Scientist: The target is a bacterial GIY-YIG nuclease family protein: MPASESGSYLLLLHLERPATLRIGALGVHALPAGYYLYAGSALGSGGLGARLGRHLRREKRRHWHIDYLLEAAEVVEVWVVRGGERRECDLARAALALPCASAPIPRFGASDCRCPAHLVHLPRRPRREEVGMGVEGYGAL

The starting binder is a nanobody, numbered sequentially along its chain: QVQLQESGGGLVQAGGSLRLSCAVSGISGIFELMYWYRQAPGKQRELVAIITSGGKKLYADSAKGRFTISRDNTKNTVYLQMDNLKPEDTAVYYCNAEGRRSEYWGQGTQVTVSS

This is the structural model for those sequences.
């Protein structure tokens, strides 16, 4: 089958109550309730669809830091920048620039770059328009 | 042998509705993830919606509010209800299932929306 559409994305997650989680080799972290933006990329042959499906899958081998968080938090929306250029670091920086944003787990998802983290916490639900970068969306309902 | 068979496509006027079905055969269980994609002429295949076996759904902005993905696990069938269709919805629509080490695709069903 032809290649599916590629892109980079932010997962918007909701953690209803505070949780203490082991995040792979990063160790144990206490996470406040609220909203999280996780930056990733889907540049492989399966594209955005396959990658987003993997994040929704309940039965999976935990491999990435995000897999551990997804056991406690729910995907609410996904904001995408389409194209073959890797933009996840740009998206992480945009998320961290949002009002009241913080990075509760240093280096989360950032093993192959110099970003502080690819996971950003927000006490209130962010709007897609606040991120900029021409992101488009997929919504959970 | 796993097979996915789409049906329900056709020609419809703008503002109309269609219901697509994807029947899954050749497997004794169900797939955790079922997808609808579409591909318009000259464009890349784009994700329209995802549904999990537990009923979680994700929709592209272009589909949100107009399309509804659903599944009947007892019939091993996934559906896409498409309402308020627009000419830009014209595409071949594909059903897709993801297995542990493989993926399966239907042959597609043409949806054509005339203005």
């Amino acid at each position: 089958m032809p290649a599916s559409e590629s892109g980079s994305y932010l997962l918007l997650l909701h953690l209803e109550r505070p949780a203490t989680l082991r995040i792979g080799a990063l160790g144990v972290h206490a996470l406040p309730a609220g909203y999280y933006l996780y930056a990733g990329s889907a540049l492989g042959s399966g594209g955005l669809g396959a990658r987003l499906g993997r994040h929704l899958r309940r039965e999976k081998r935990r491999h990435w830091h995000i897999d551990y968080l997804l056991e406690a938090a729910e995907v609410v929306e996904v904001w995408v920048v389409r194209g073959g250029e890797r933009r996840e670091c740009d998206l992480a920086r945009a998320a961290l620039a949002l009002p009241c944003a913080s990075a509760p787990i240093p280096r989360f998802g950032a093993s192959d770059c110099r970003c502080p983290a690819h996971l950003v916490h927000l006490p209130r639900r962010p709007r897609r328009e606040e991120v900029g970068m021409g992101v488009e969306g997929y919504g959970a309902l | 042998q796993v097979q996915l068979q789409e049906s329900g496509g056709g020609l419809v006027q703008a503002g109309g509705s269609l219901r697509l079905s994807c029947a899954v055969s050749g497997i004794s269980g169900i797939f955790e993830l079922m997808y609808w994609y579409r591909q318009a002429p000259g464009k890349q295949r784009e994700l329209v919606a995802i549904i999990t076996s537990g009923g979680k759904k994700l929709y592209a902005d272009s589909a949100k509010g107009r399309f509804t993905i659903s599944r009947d696990n007892t019939k091993n069938t996934v559906y896409l209800q498409m309402d308020n269709l627009k000419p830009e919805d014209t595409a071949v629509y594909y059903c897709n299932a993801e297995g542990r080490r493989s993926e399966y695709w239907g042959q597609g069903t043409q949806v054509t929306v005339s203005s």

All structures and binding outcomes here are computed rather than measured.

Does L58→G raise, lower or preserve binding?

Colleague: It lowers predicted binding sharply. In the binder's CDR2, L58 nestles against target L52, L56, V78, Y138, G139 and A140. With glycine, no reliable pose emerges, probably because nothing is left to cover that hydrophobic patch. L58 stays.

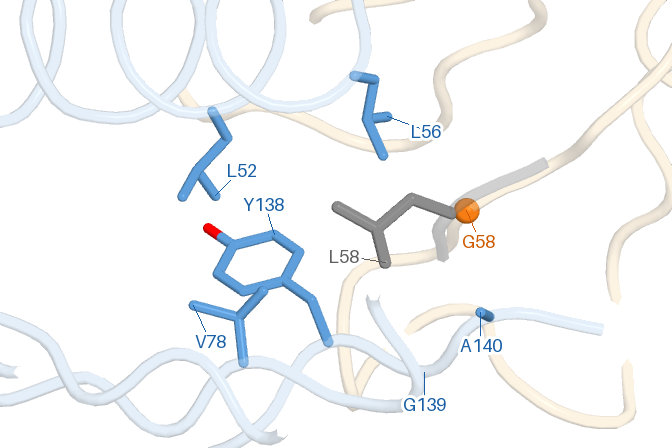
L58→G overlaid on the earlier pose, with the old side chain gray, the new residue orange and target L52, L56, V78 and Y138 to A140 blue. Here and below, any dashes link polar atoms that lie close in one sampled model; some don't hold up in repeat predictions, and the text doesn't count them.

Scientist: I only have budget for improvements. Does R100→M qualify?

Colleague: It qualifies; predicted binding goes up. R100 in CDR3 has no lasting contact, whereas methionine grazes target R57, and binder K56 gains a salt bridge to target E74. Removing a positive charge near R57 may ease repulsion. This becomes the working design.

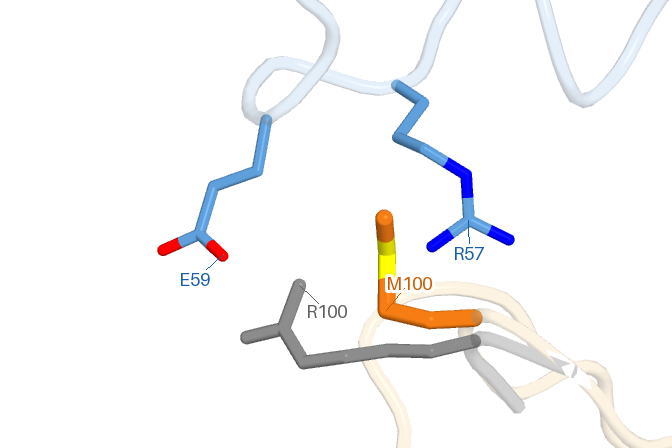
R100→M near target R57 and E59.

Scientist: Does L33→F/T52→L/Y59→R strengthen or weaken the complex?

Colleague: Neither, as modelled. F33 in CDR1 adds target R54 to its contacts, L52 in CDR2 rests more fully on target L56 and R57, and R59 keeps the backbone hydrogen bond to target G139. Losses elsewhere, including binder Y35 against target G53, may offset the gains. None is kept.

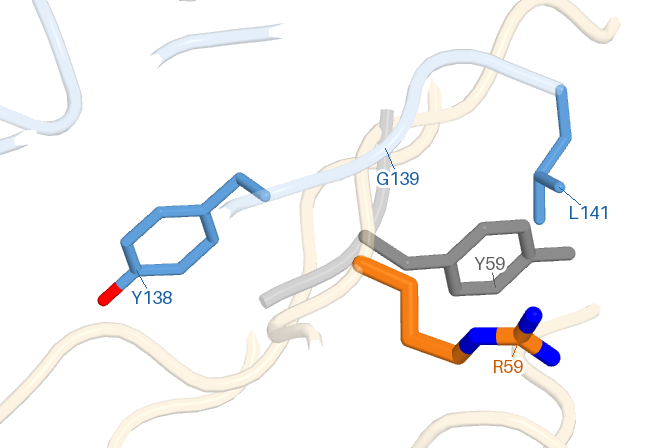
Y59→R with target Y138, G139 and L141.

Scientist: Your verdict on E98→F: tighter, looser or the same?

Colleague: Much looser, by prediction. E98 in CDR3 brushes target A50 and R57; phenylalanine settles on A50 alone, and binder Y35 leaves target G53. An acid probably suits the surroundings of R57 better, so E98 stays.

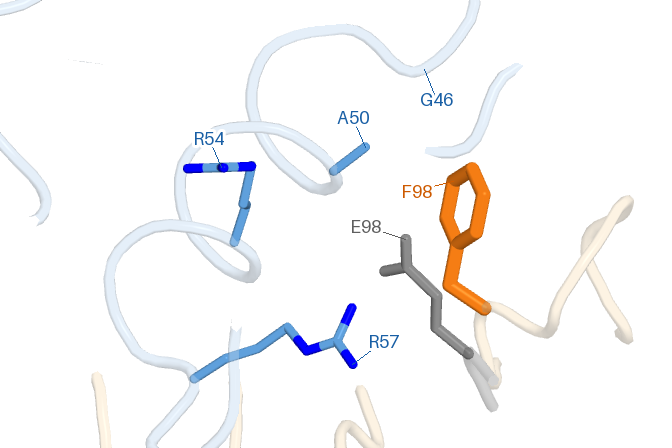
E98→F with target G46, A50, R54 and R57.

Scientist: Say we introduce L33→P/I50→V/M100→F. Gain, loss or no real change?

Colleague: A large predicted loss, with no dependable pose, so all are dropped. Binder L33 normally lies against target G53 and R57, and binder I50 against target L52 and L56. Proline may distort CDR1 and valine may underfill its site, but neither effect can be separated from M100→F.

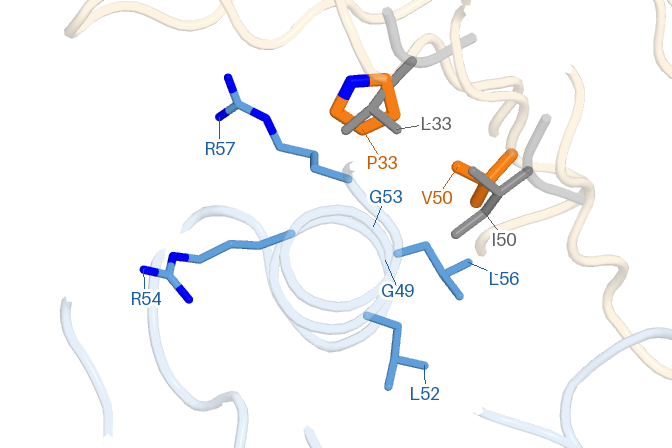
L33→P/I50→V with target L52, G53, L56 and R57.

Scientist: What's the binding outcome of Y35→E?

Colleague: A steep predicted reduction. Binder Y35 covers target G53, where the lack of a side chain leaves the helix open to a ring. The glutamate variant cannot be placed with confidence, perhaps because burying a charge there is costly. Y35 stays.

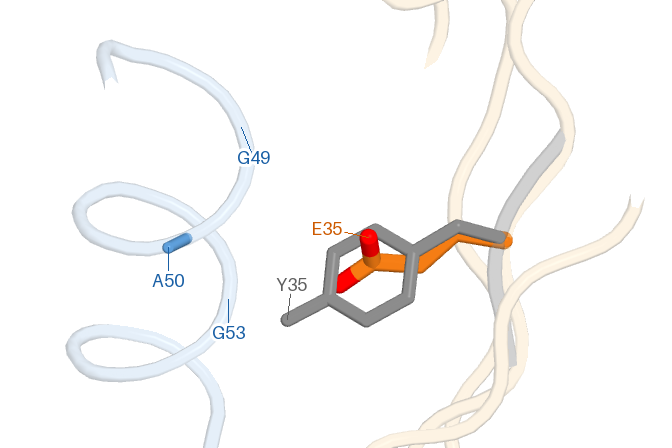
Y35→E overlaid on the earlier pose, with target G49, A50 and G53.

Scientist: Does E32→Q/L58→F/E98→K raise, lower or preserve binding?

Colleague: It lowers computed binding greatly and leaves no trustworthy pose. Binder E32 forms a salt bridge with target R57, and binder E98 lies nearby. Neutralizing one and reversing the other could disfavor that arginine, while phenylalanine might crowd the leucine's site. The working design stands.

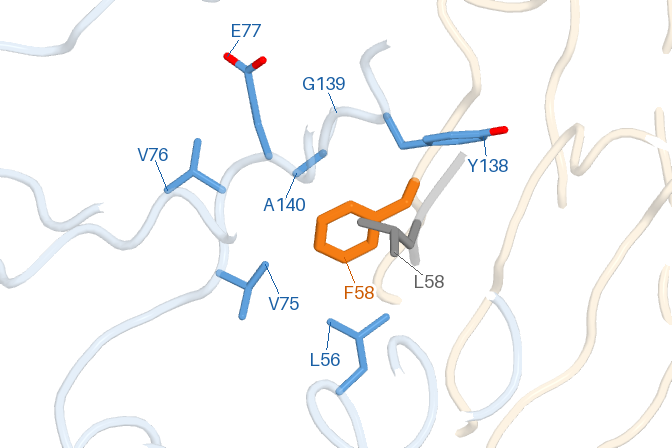
L58→F with target L56, V75, Y138 and A140.

Scientist: Does L33→T/K56→R/G99→H earn a place in my budget?

Colleague: It does; predicted binding rises. R56 in CDR2 keeps the salt bridge to target E74, adds a hydrogen bond to target L56's backbone and meets target R58 despite their like charges. Binder T33 makes lighter contact than leucine, H99 makes no steady contact, and E32 loses its salt bridge. However, binder Y35, I50 and T52 all gain packing on the target helix, which may outweigh that. All three mutations carry forward.

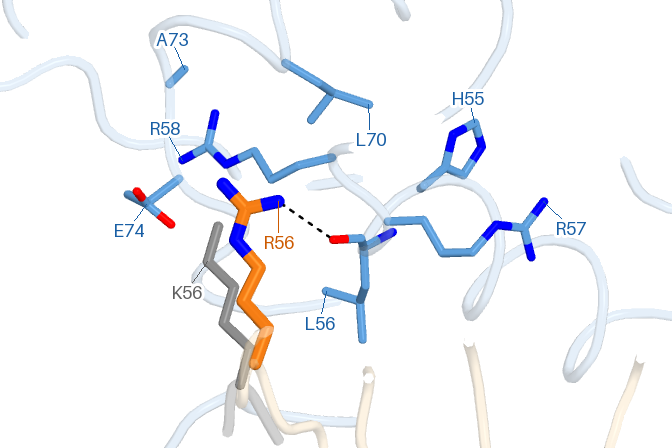
K56→R with target L56, R58 and E74.

Scientist: Does Y35→S/K57→Y/L58→A strengthen or weaken the complex?

Colleague: It weakens the modelled complex severely, leaving the pose uncertain. Binder Y35 now spans target G49, A50 and G53, and binder L58 covers the hydrophobic patch, whose edge binder K57 only skims. Shrinking Y35 and L58 is the likelier cause. None is adopted.

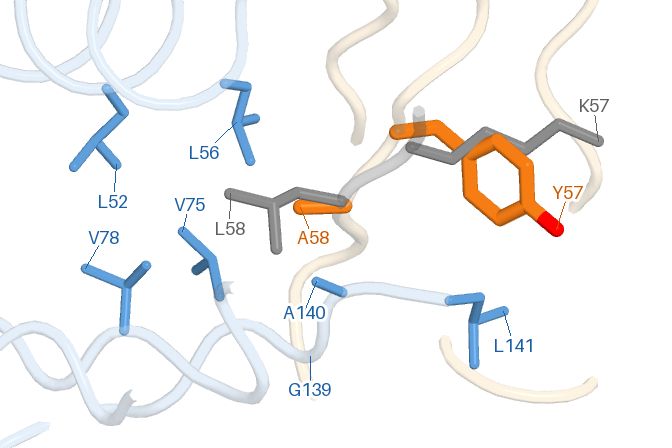
K57→Y/L58→A with target L52, L56, V78 and A140.

Scientist: And G54→D/E98→D/S102→D: tighter, looser or the same?

Colleague: Tighter, by prediction, though the contacts hardly explain it. Binder D54 just reaches target R58, binder D98 gives up glutamate's salt bridge to target R57, and D102 has no steady partner. Binder T33 settles onto target G53, while binder R56 loses its bridge to target E74. Extra negative charge may complement this arginine-rich face. The set joins the working design.

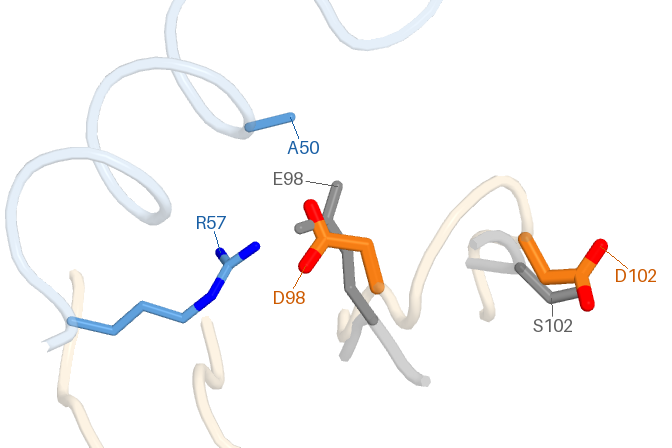
E98→D/S102→D with target A50 and R57.

Scientist: Suppose we add E32→T/Y59→F/D98→Y. Gain, loss or no real change?

Colleague: A predicted loss. Binder T32 touches target R57 and E59 more lightly than glutamate, while F59 preserves tyrosine's contacts. Binder Y98 leans on target A50 and hydrogen-bonds to target G46's backbone, but that may not repay the removal of two acids. These are set aside.

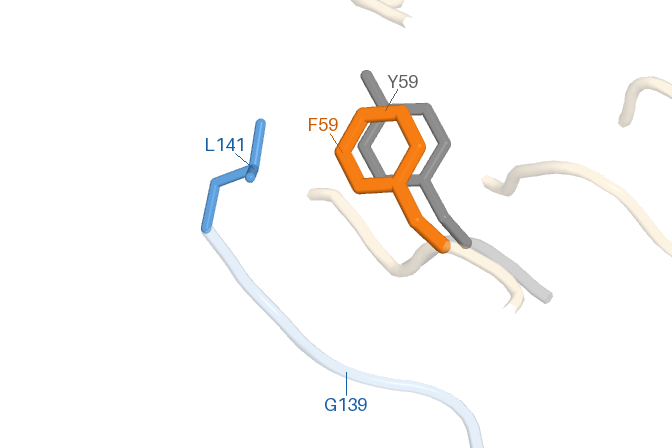
Y59→F with target G139 and L141.

Scientist: What comes of E32→N/L58→D/D98→Y?

Colleague: A large reduction in expected binding, without a credible pose. Aspartate would put a charge where binder L58 meets target L56, G139 and A140, and the other mutations remove acids near target R57. Any could contribute, and none stays.

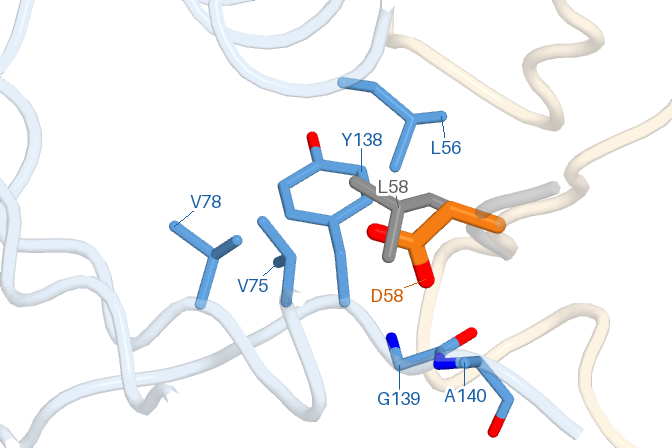
L58→D overlaid on the earlier pose, with target L56, V78, G139 and A140.

Scientist: Does I50→T/R56→Q/Y59→Q raise, lower or preserve binding?

Colleague: It lowers predicted binding substantially. Binder I50 sits on target L52, G53 and L56, but threonine only grazes L56. Binder Q56 loses arginine's hydrogen bond and its contact with target R58; binder Q59 keeps its backbone bond but releases target L141. Thinner packing across CDR2 plausibly explains it. The working design is unchanged.

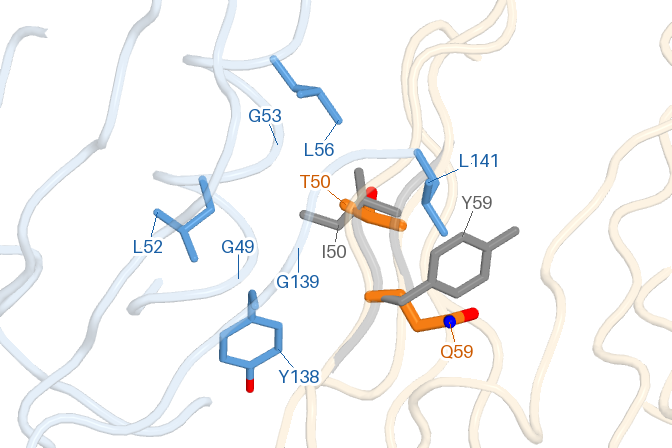
I50→T/Y59→Q with target L52, L56, G139 and L141.

Scientist: Does G55→R/D98→E/E103→S qualify for my budget?

Colleague: It doesn't; predicted binding is flat. Binder E98 restores the salt bridge to target R57, but binder T33 and Y35 lose some helix packing. Neither R55 nor S103 engages the target steadily, whereas E103 skims target S45 and G46. These effects may cancel, and nothing carries forward.

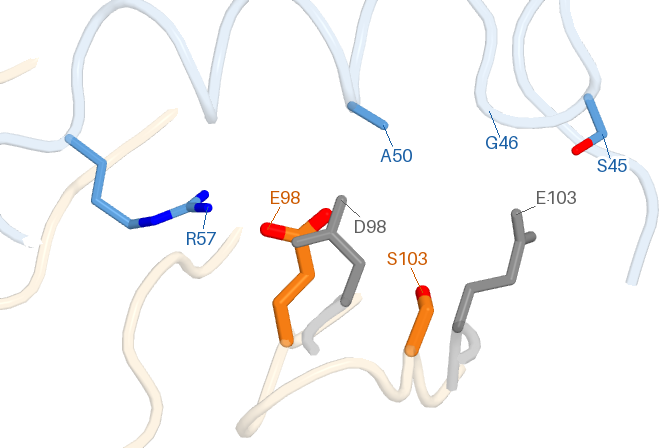
D98→E/E103→S with target S45, G46, A50 and R57.

Scientist: Does Y35→R/I50→V/Y59→T strengthen or weaken the complex?

Colleague: It weakens it, as computed. Binder R35 hydrogen-bonds to target G49's backbone but no longer covers target A50 and G53. Binder V50 scarcely reaches the helix, and T59 loses target L141. The new bond seems not to replace the lost packing, so these are discarded.

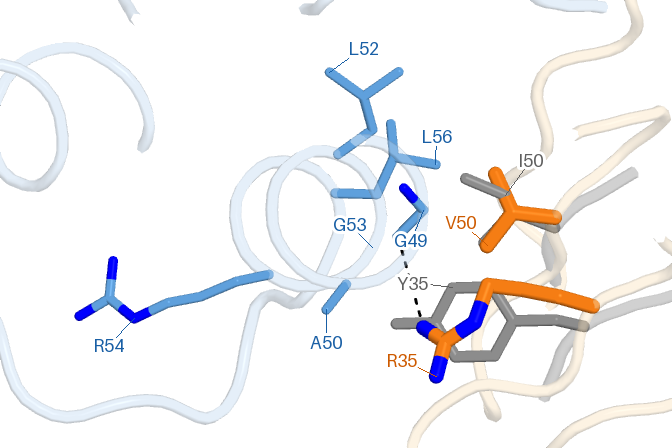
Y35→R/I50→V with target G49, A50, G53 and L56.

Scientist: Your verdict on D54→Y/K57→F/D98→L: tighter, looser or the same?

Colleague: Far looser in the prediction, despite fuller contacts. Binder Y54 lies against target R58 and hydrogen-bonds to target E59, binder F57 meets target A140, and binder L98 meets target A50. But two acids disappear, and binder T33 and Y35 lose some helix packing, which may matter more. None is retained.

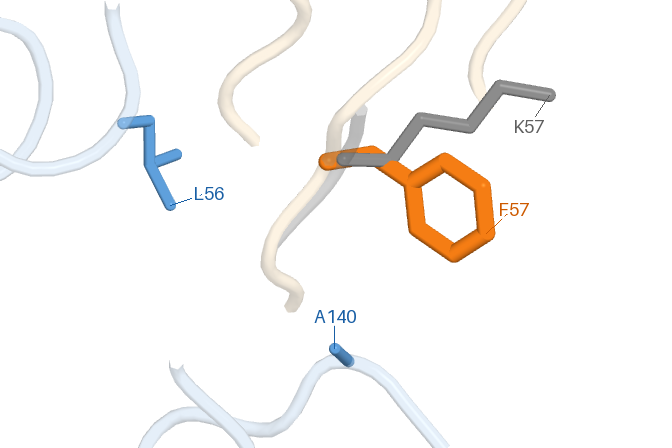
K57→F with target L56 and A140.

Scientist: Which design comes out best overall?

Colleague: The one carrying L33→T/G54→D/K56→R/E98→D/G99→H/R100→M/S102→D, predicted to bind far better than the start: QVQLQESGGGLVQAGGSLRLSCAVSGISGIFETMYWYRQAPGKQRELVAIITSDGRKLYADSAKGRFTISRDNTKNTVYLQMDNLKPEDTAVYYCNADHMRDEYWGQGTQVTVSS

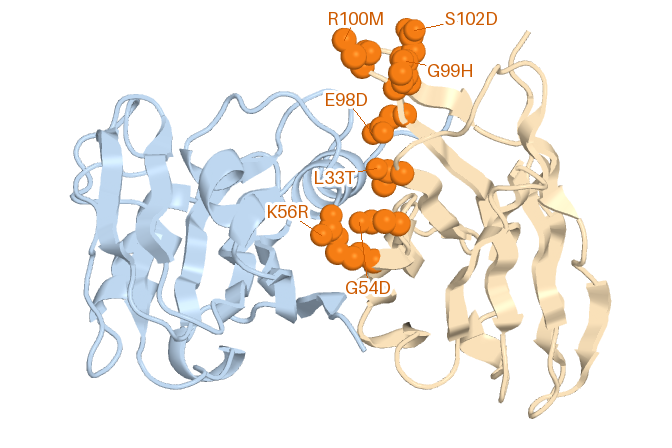
The final complex, with the target pale blue, the binder pale orange and side chains that differ from the start as orange spheres.

Scientist: So what does this target want from a binder?

Colleague: The predictions favor leucine at binder position 58, against target L56, G139 and A140, and tyrosine at 35, over target G49, A50 and G53. Single mutations support both. Combined mutations suggest keeping binder I50 on the helix, R56 bonded to the target's backbone and an aromatic residue at 59 beside target L141, although arginine also preserves that contact. Framework D61, never varied, forms a salt bridge with target R128.

Around that core, the predictions favor less positive charge in CDR3, with methionine at 100 and either acid at 98, near target R57. They disfavor shrinking or charging positions 35 and 58, and trading the acid at 98 for a bulky neutral side chain, even when that adds contacts.